A protein surface that mixes acids, bases, exposed backbone and small hydrophobic patches poses an awkward chemical problem: a side chain that suits one spot may be badly matched to the next. The site on this ferredoxin was such a surface, assembled from helices, strands and the loops between them.

The target sequence: MKDPKGRKVVGFDKHVFVCENKRDSGHPRECCYRKSKDDIKTLFKKELEYYAKENIRINSAGCLDFCEQGPTIVIYPEGVWYSVMNPEKDIPEIVKEHLIDGNVVKRCLIEL

The starting binder, an antibody Fv: VH: EVQLVESGGGLVQPGGSLKLSCAASGFTFEDYQMNWVRQAPGKGLEWVARINVKLLLSDTYYADSVKDRFTISRDDSKNTAYLQMNNLKTEDTAVYYCARLYFSTRDPSDYWGQGTLVTVSS VL: QTVVTQEPSLTVSPGGTVTLTCGSSTGAITDRISVNWVQQKPGQAPRGLIGSTNIRISGTPARFSGSLLGGKAALTLSGVQPEDEAEYYCLLRGSKPFVFGGGTKLTVL

This is the structural model for those sequences.
Amino acid sequence: MKDPKGRKVVGFDKHVFVCENKRDSGHPRECCYRKSKDDIKTLFKKELEYYAKENIRINSAGCLDFCEQGPTIVIYPEGVWYSVMNPEKDIPEIVKEHLIDGNVVKRCLIEL
Amino acid sequence: EVQLVESGGGLVQPGGSLKLSCAASGFTFEDYQMNWVRQAPGKGLEWVARINVKLLLSDTYYADSVKDRFTISRDDSKNTAYLQMNNLKTEDTAVYYCARLYFSTRDPSDYWGQGTLVTVSS
Amino acid sequence: QTVVTQEPSLTVSPGGTVTLTCGSSTGAITDRISVNWVQQKPGQAPRGLIGSTNIRISGTPARFSGSLLGGKAALTLSGVQPEDEAEYYCLLRGSKPFVFGGGTKLTVL
Repeated sequence: MKDPKGRKVVGFDKHVFVCENKRDSGHPRECCYRKSKDDIKTLFKKELEYYAKENIRINSAGCLDFCEQGPTIVIYPEGVWYSVMNPEKDIPEIVKEHLIDGNVVKRCLIEL
Repeated sequence: EVQLVESGGGLVQPGGSLKLSCAASGFTFEDYQMNWVRQAPGKGLEWVARINVKLLLSDTYYADSVKDRFTISRDDSKNTAYLQMNNLKTEDTAVYYCARLYFSTRDPSDYWGQGTLVTVSS
Repeated sequence: QTVVTQEPSLTVSPGGTVTLTCGSSTGAITDRISVNWVQQKPGQAPRGLIGSTNIRISGTPARFSGSLLGGKAALTLSGVQPEDEAEYYCLLRGSKPFVFGGGTKLTVL
């Protein structure tokens, strides 16, 4: 099988999944769509433009089943879960510290 | 109270191997990345290797000059980092420092050991 | 390979002000690139002074400050003391291997 972009390895150095699950009006459980005023995926992509780092992917996901902690994201390959309660502040820090520098952003970390 | 103590340096022939240890105390070792930095006689500092925390899969990073020859590892139960050096060359002669480098504004601290000398000579 | 360039040597009088710079071969150093500054005196282990470009590490005297200047990282010493005679290295932390600059030998005369 030949990759049209010429890639030799599957996957990404970091892969961010952003919960953008939307629940119907009147549903008793919270959803990440209702909690967020900003397009988190767009903010991630804009912030990444300041770095010369390649091989980082940001994708929308359906419900990640932690909407009460949300808006939620998970970052692979580490499987680290964050709550992005203040996207304008949190996303630049998550990009710089975790995606670029390889640090955990403990203040955003979901811990049960 | 933080201490980093390197050991395992010595004289080795080209092509030989050596394993350095960095014993850490005075902090929660498993929460911090660890680095090896070397300094050849009369030369500047050269970053060698870094190992991340377990939560970030203990990912490892190497300078190009040592990639495929050196392996950094850690044992959090012993509060110790290691540098396995294989296929040593004379240009690897240096003092090797273990360091917990500044990495976050939340912990504005930086700690270095006193270094261990590795001499690669025939 | 990224090359990090520093002045090889600088001289300053006691009480004077000096600025050391750190430039990258890959482009301008922006506020998205973390720079550490490290001091090493003869016969001693290195000591961190500044992290995240402008944050003093614990125990760093207030006369040391870090900044960005014209696309380079800068370490400014104001009111230089004789004990500041040392070699100073910048360290660029990025997505690839960390890279030290070649070092600046500061002489206080």

All structures and binding outcomes here were computed, with no experimental affinity measurements behind them. Binder residues carry H: for the heavy chain or L: for the light chain, and residues without a prefix belong to the target. Numbering runs sequentially along each chain rather than following an antibody scheme. Each candidate was made from the running best and compared with it.

The first candidate was H:L57F in CDR-H2, where the leucine rested against P77 and E78 in a target loop. This mutation tended to worsen predicted binding. The binder could not be placed reliably, so there were no new contacts to inspect. The aromatic ring may have been too bulky or too rigid for the space the leucine occupied.

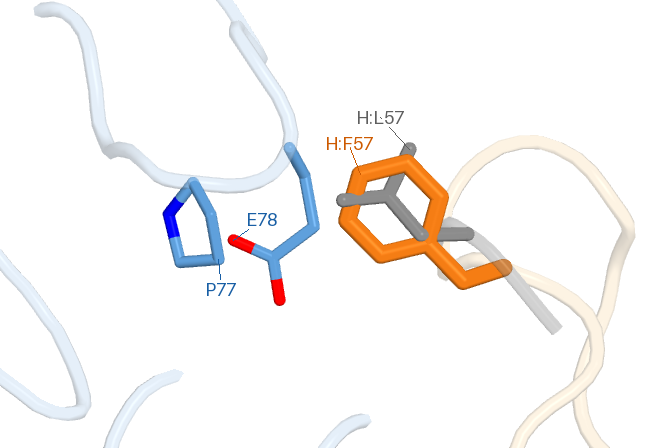
H:L57F beside P77 and E78, with the old side chain in gray, the new one in orange and target residues in blue. In every panel, a dashed line is a polar contact in that particular model; the text counts only contacts that most of the models share.

H:R106E reversed a charge in CDR-H3. The arginine formed a salt bridge with E93 but also sat near the positive R107. Versus the running best, this candidate was predicted to bind better, and it was carried forward. The glutamate only grazed K106 and R107, while the backbone of L:D31 gained a hydrogen bond to K96. Relieving repulsion beside the basic pair probably outweighed losing the salt bridge.

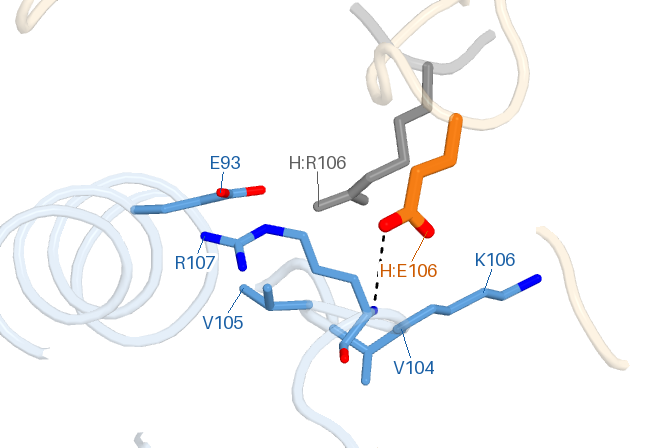
H:R106E with target residues E93, K106 and R107.

In CDR-L1, L:R32Q replaced an arginine that paired with E47 and lay against Y50 and Y51. The variant was predicted to leave the binder far less able to bind the target, and its position on the target was uncertain. Glutamine is polar, but it lacks the charge and the broad, flat guanidinium group that likely let arginine serve an acid and aromatic rings at once.

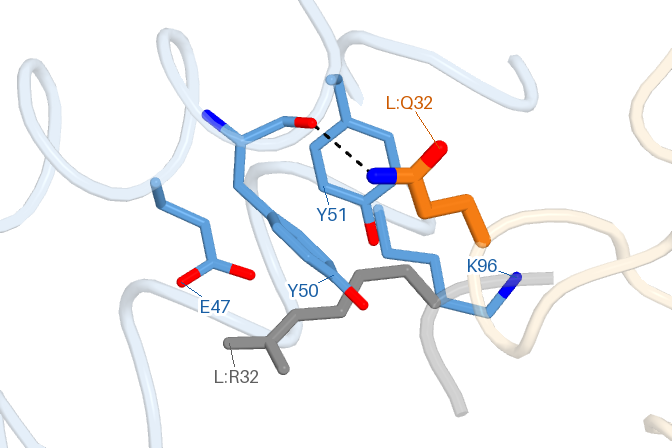
L:R32Q with target residues E47, Y50, Y51 and K96.

L:S95I changed a CDR-L3 serine that hydrogen-bonded to E54 and leaned on I100. Once it was introduced, the modelled binder became neither tighter nor weaker, and the serine stayed. The isoleucine made no lasting contact with the target, which suggested that the serine's interactions had been worth little.

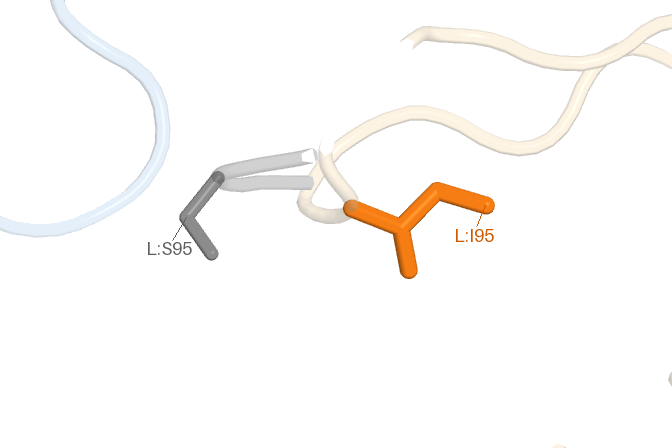
L:S95I, with the old binder laid onto the new pose and no target residue close enough to draw.

L:D31K swapped acid for base in CDR-L1, at the residue whose backbone bonded to K96. In the predictions, this variant looked like neither a better nor a worse binder than the running best, and it was not kept. The lysine only brushed K96, while L:R93 gained a salt bridge with E97. These changes may have offset each other, or both may have been minor.

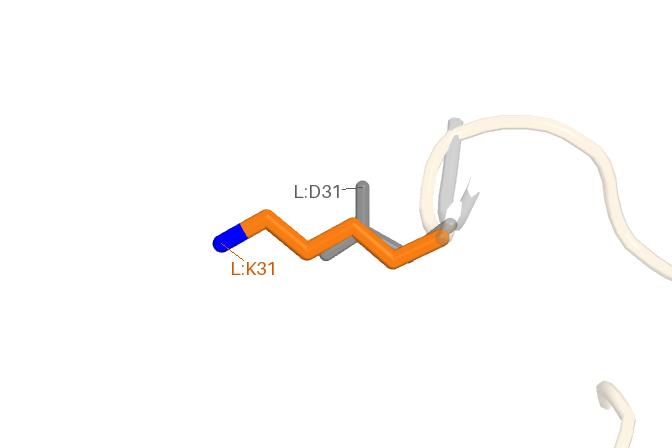
L:D31K, with no target residue near enough to be shown.

Consider next H:L55N, at a CDR-H2 leucine that nestled against V80 and V104. It worsened predicted binding by a large margin, and no dependable model of the complex emerged. Asparagine is close to leucine in size, so the likely problem was polarity: an amide gives up favorable contacts with water when buried, and valine side chains offer no hydrogen bonds in return.

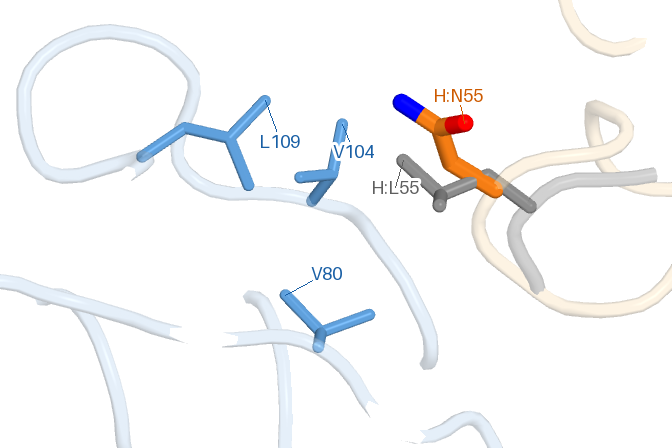
H:L55N with target residues V80, V104 and L109.

L:F98K altered a CDR-L3 phenylalanine that had no consistent contact with the target. Against the running best, this candidate was computed to bind better, so the mutation joined H:R106E. The lysine formed a salt bridge with D101, and L:R93 gained one with E97. A flexible, positive side chain plausibly suited this acidic stretch of helix. Since the E97 bridge had also appeared with L:D31K without a net benefit, the pairing with D101 was the likelier source of the gain.

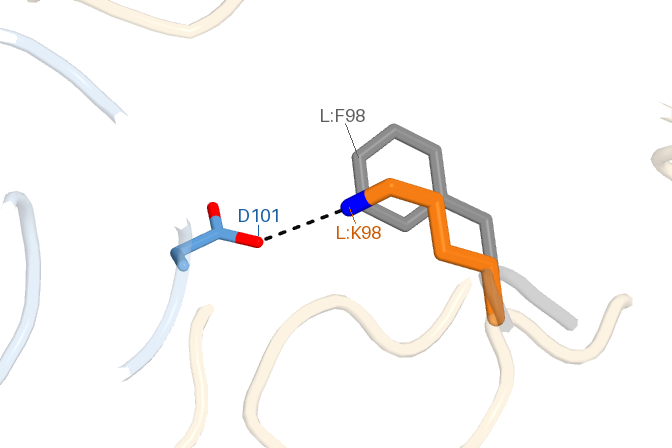
L:F98K with target residue D101.

L:S95D returned to the CDR-L3 serine, which by now made only glancing contact with E54 and I100. The variant was expected to leave the binder about as able to bind as before, and it was set aside. The aspartate sat against Y51 and was modelled with a hydrogen bond to the backbone of A52. With serine, isoleucine and aspartate faring alike, this position seemed tolerant, and new contacts did not necessarily bring a benefit.

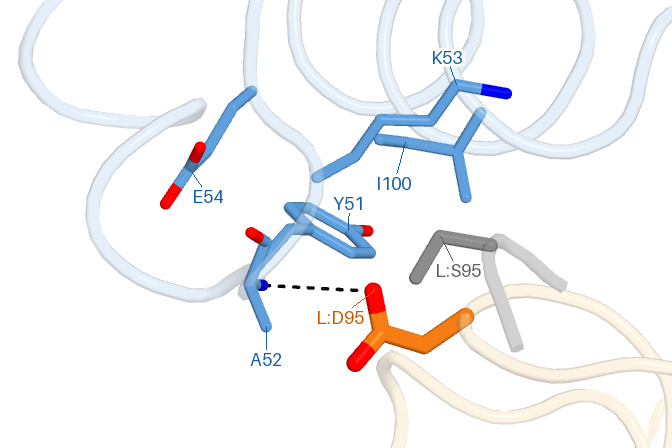
L:S95D with target residues Y51, A52, E54 and I100.

L:R32G removed the CDR-L1 side chain that bridged to E47 and covered Y50 and Y51. With glycine in place, the binder became far weaker in the prediction. Only faint contacts with Y50, Y51 and K96 remained. Glycine may also have loosened the loop, but the similar result with glutamine pointed to a shared cause, the loss of arginine's charge and reach.

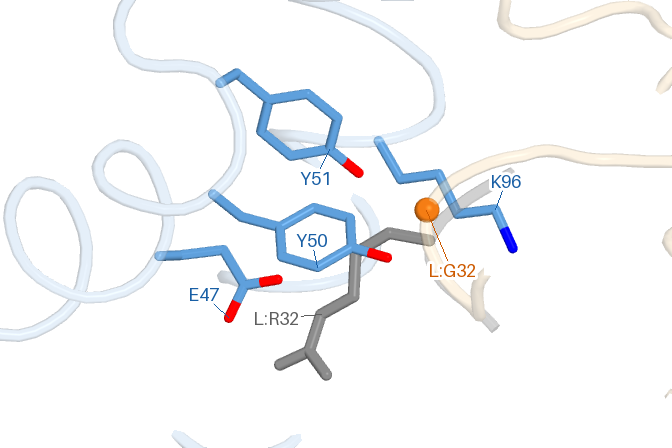
L:R32G with target residues E47, Y50, Y51 and K96.

In CDR-H1, H:Q33L replaced a glutamine that hydrogen-bonded to N103 and to the backbone of G102. The modelled variant looked like a worse binder than the running best. The leucine merely skimmed N103. Its side chain cannot form hydrogen bonds, so it probably left the polar groups of this loop without a partner.

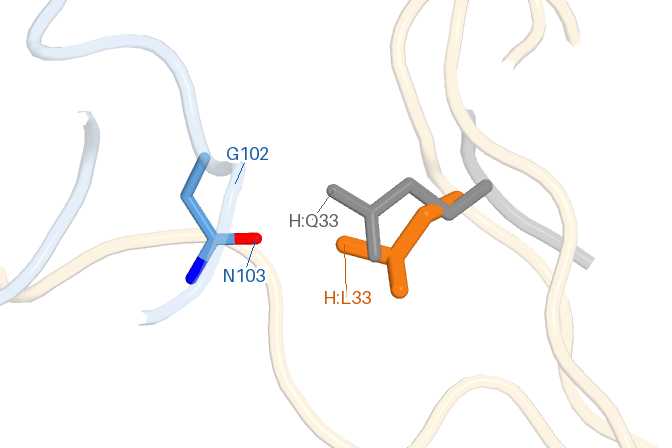
H:Q33L with target residues G102 and N103.

The G102 backbone also had a hydrogen bond with the CDR-H2 asparagine changed in H:N52R. This mutation sharply worsened computed binding and left the binding arrangement unresolved. Glycine lets a partner approach the main chain closely, and a long, charged arginine may simply not have fitted where the compact asparagine did.

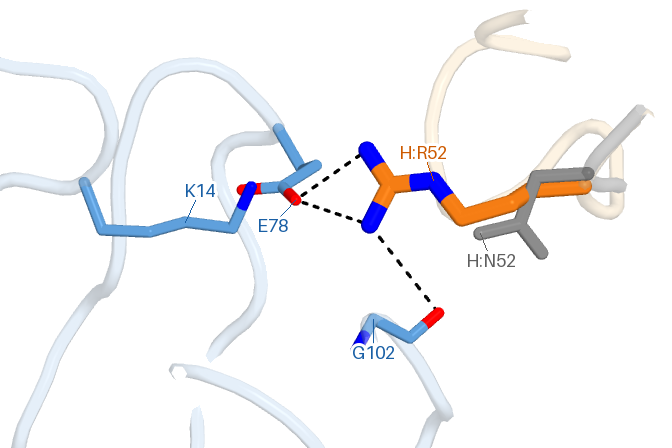
H:N52R with target residues K14, E78 and G102.

L:D31Q neutralized the CDR-L1 aspartate whose backbone bonded to K96. Versus the running best, it was predicted to bind about equally well, and the aspartate was retained. Glutamine kept the same backbone hydrogen bond. Acidic, basic and neutral residues had now all performed similarly here, suggesting that the side chain mattered little.

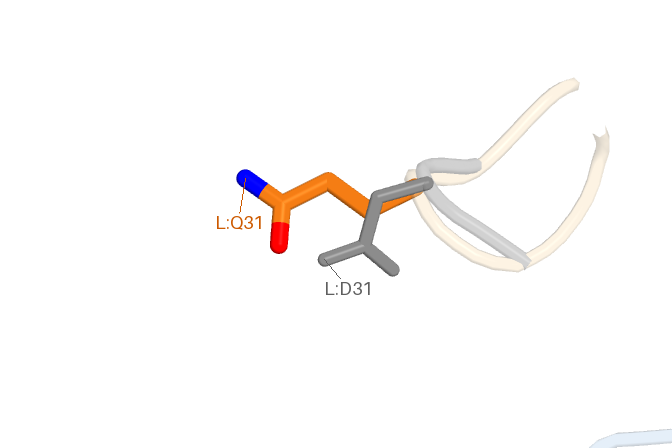
L:D31Q, with no target residue within drawing range.

H:R50L exchanged a CDR-H2 arginine that hydrogen-bonded to the backbone of D101. The calculations indicated that this variant left the binder less able to bind the target. The leucine found no stable contact, and H:Q33 lost its bond to the G102 backbone, although H:L56 gained contact with H98. The arginine probably both reached the target itself and helped organize the neighboring polar contacts.

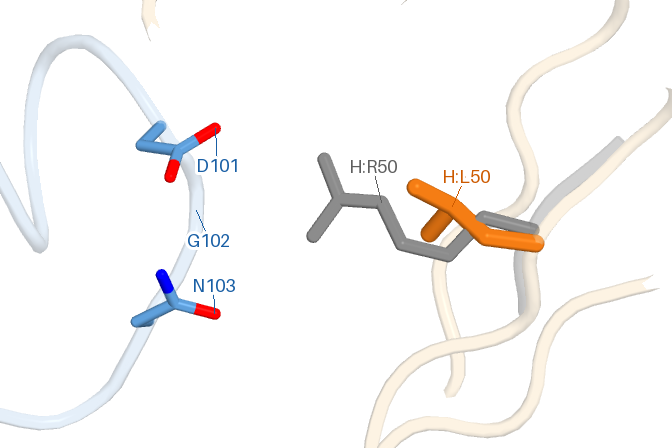
H:R50L with target residues D101, G102 and N103.

Also in CDR-H2, H:V53S changed a valine that did not engage the target in any sustained way. Once serine was introduced, the design became a tighter predicted binder and the new running best. The serine itself scarcely reached V104, but contacts shifted elsewhere. H:D31 gained a salt bridge with K106, H:Q33 bonded to the D101 backbone, and H:R50 settled against D101. Meanwhile, hydrogen bonds were lost between H:Q33 and N103, H:N52 and G102, and L:D31 and K96. The serine's own contact did not explain the gain, though a smaller, polar residue may have let the loops seat differently.

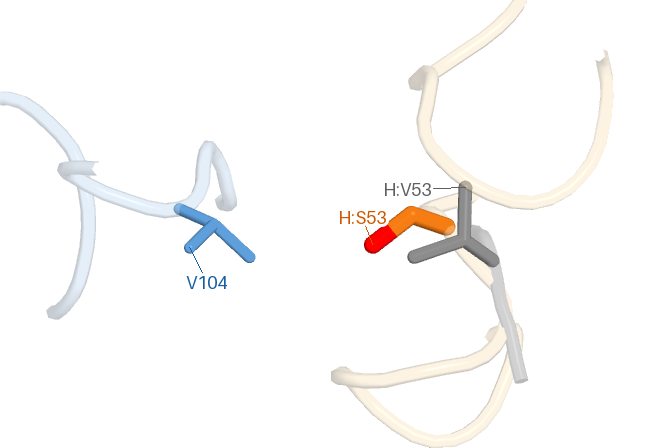
H:V53S with target residue V104.

H:L56A trimmed a CDR-H2 leucine tucked among E78, H98, G102, N103 and V104. By prediction, the variant looked like a worse binder than the running best. Alanine kept only slight contact with E78, G102 and V104. H:L55 also lost its packing against V80 and L109, and H:Q33 its bond to G102, while L:S34 gained a hydrogen bond to E97. The leucine's bulk seemed to fill this niche and steady its neighbors.

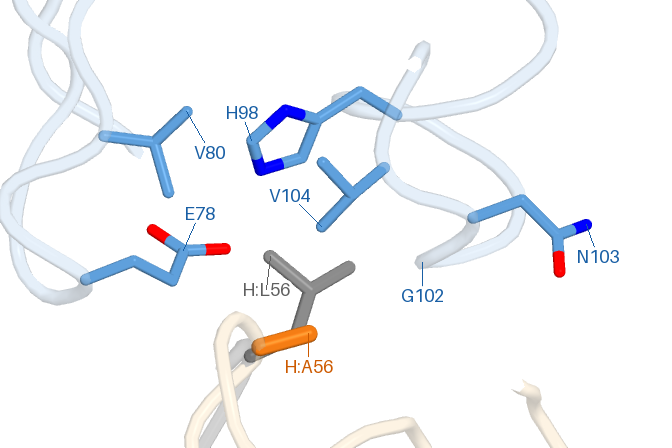
H:L56A with target residues E78, H98, G102, N103 and V104.

Consider also H:L56T, which put a short, branched, polar residue in place of the same leucine in the same niche. It tended to worsen predicted binding. Threonine still lay against E78, H98 and G102 and added a hydrogen bond to the G102 backbone, while L:K96 gained one to the backbone of I100. Yet H:L55 and H:Q33 lost the same contacts as with alanine. The new hydrogen bonds apparently could not replace a larger hydrophobic side chain.

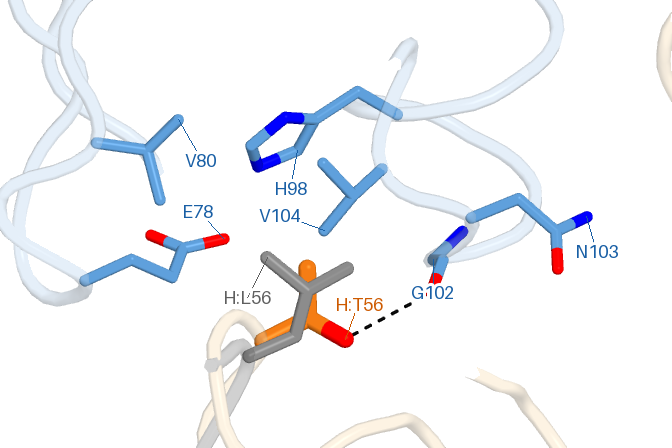
H:L56T with target residues E78, H98, G102, N103 and V104.

The best design in this ranked series was H:R106E + L:F98K + H:V53S, which was predicted to bind far better than the start and had a confidently modelled interface.

Its sequence: VH: EVQLVESGGGLVQPGGSLKLSCAASGFTFEDYQMNWVRQAPGKGLEWVARINSKLLLSDTYYADSVKDRFTISRDDSKNTAYLQMNNLKTEDTAVYYCARLYFSTEDPSDYWGQGTLVTVSS VL: QTVVTQEPSLTVSPGGTVTLTCGSSTGAITDRISVNWVQQKPGQAPRGLIGSTNIRISGTPARFSGSLLGGKAALTLSGVQPEDEAEYYCLLRGSKPKVFGGGTKLTVL

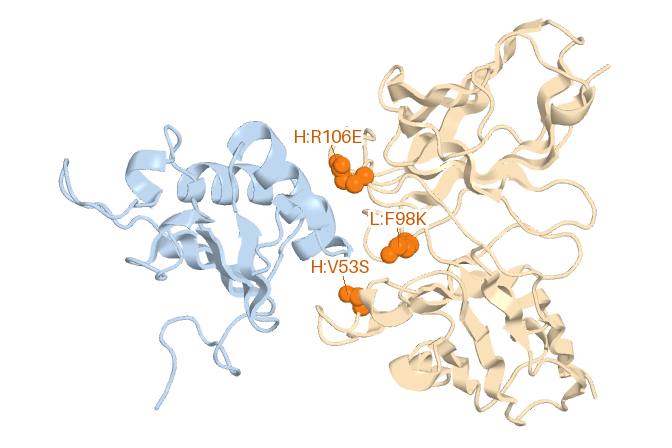
The whole final complex, with the target in pale blue, the binder in pale orange and side chains that differ from the start as orange spheres.

Overall, the predictions favored a binder that met each part of this site with its own chemistry. The patch formed by P77, E78, V80, H98, V104 and L109 was best served by leucines at H:55, H:56 and H:57. Beside it, the exposed backbone of D101 and G102 suited the hydrogen-bonding side chains of H:Q33 and H:R50, with compact residues at H:52 and H:53. On the light chain, L:R32 was a key contact, combining a positive charge for E47 with a broad surface for Y50 and Y51.

The favored charges were local. Positive L:R93 and L:K98 faced E97 and D101, and L:K96 paired with E54, while negative H:D31 and H:E106 faced K106 and R107. Of these binder positions, only L:98 and H:106 were tested directly. L:31 and L:95 accepted quite different side chains with little predicted effect.

The changes to avoid, by these predictions, were polar or smaller residues where H:L55 and H:L56 packed, extra bulk at H:52 or H:57, hydrophobic replacements for H:Q33 or H:R50, a positive charge beside R107, and loss of the arginine at L:32.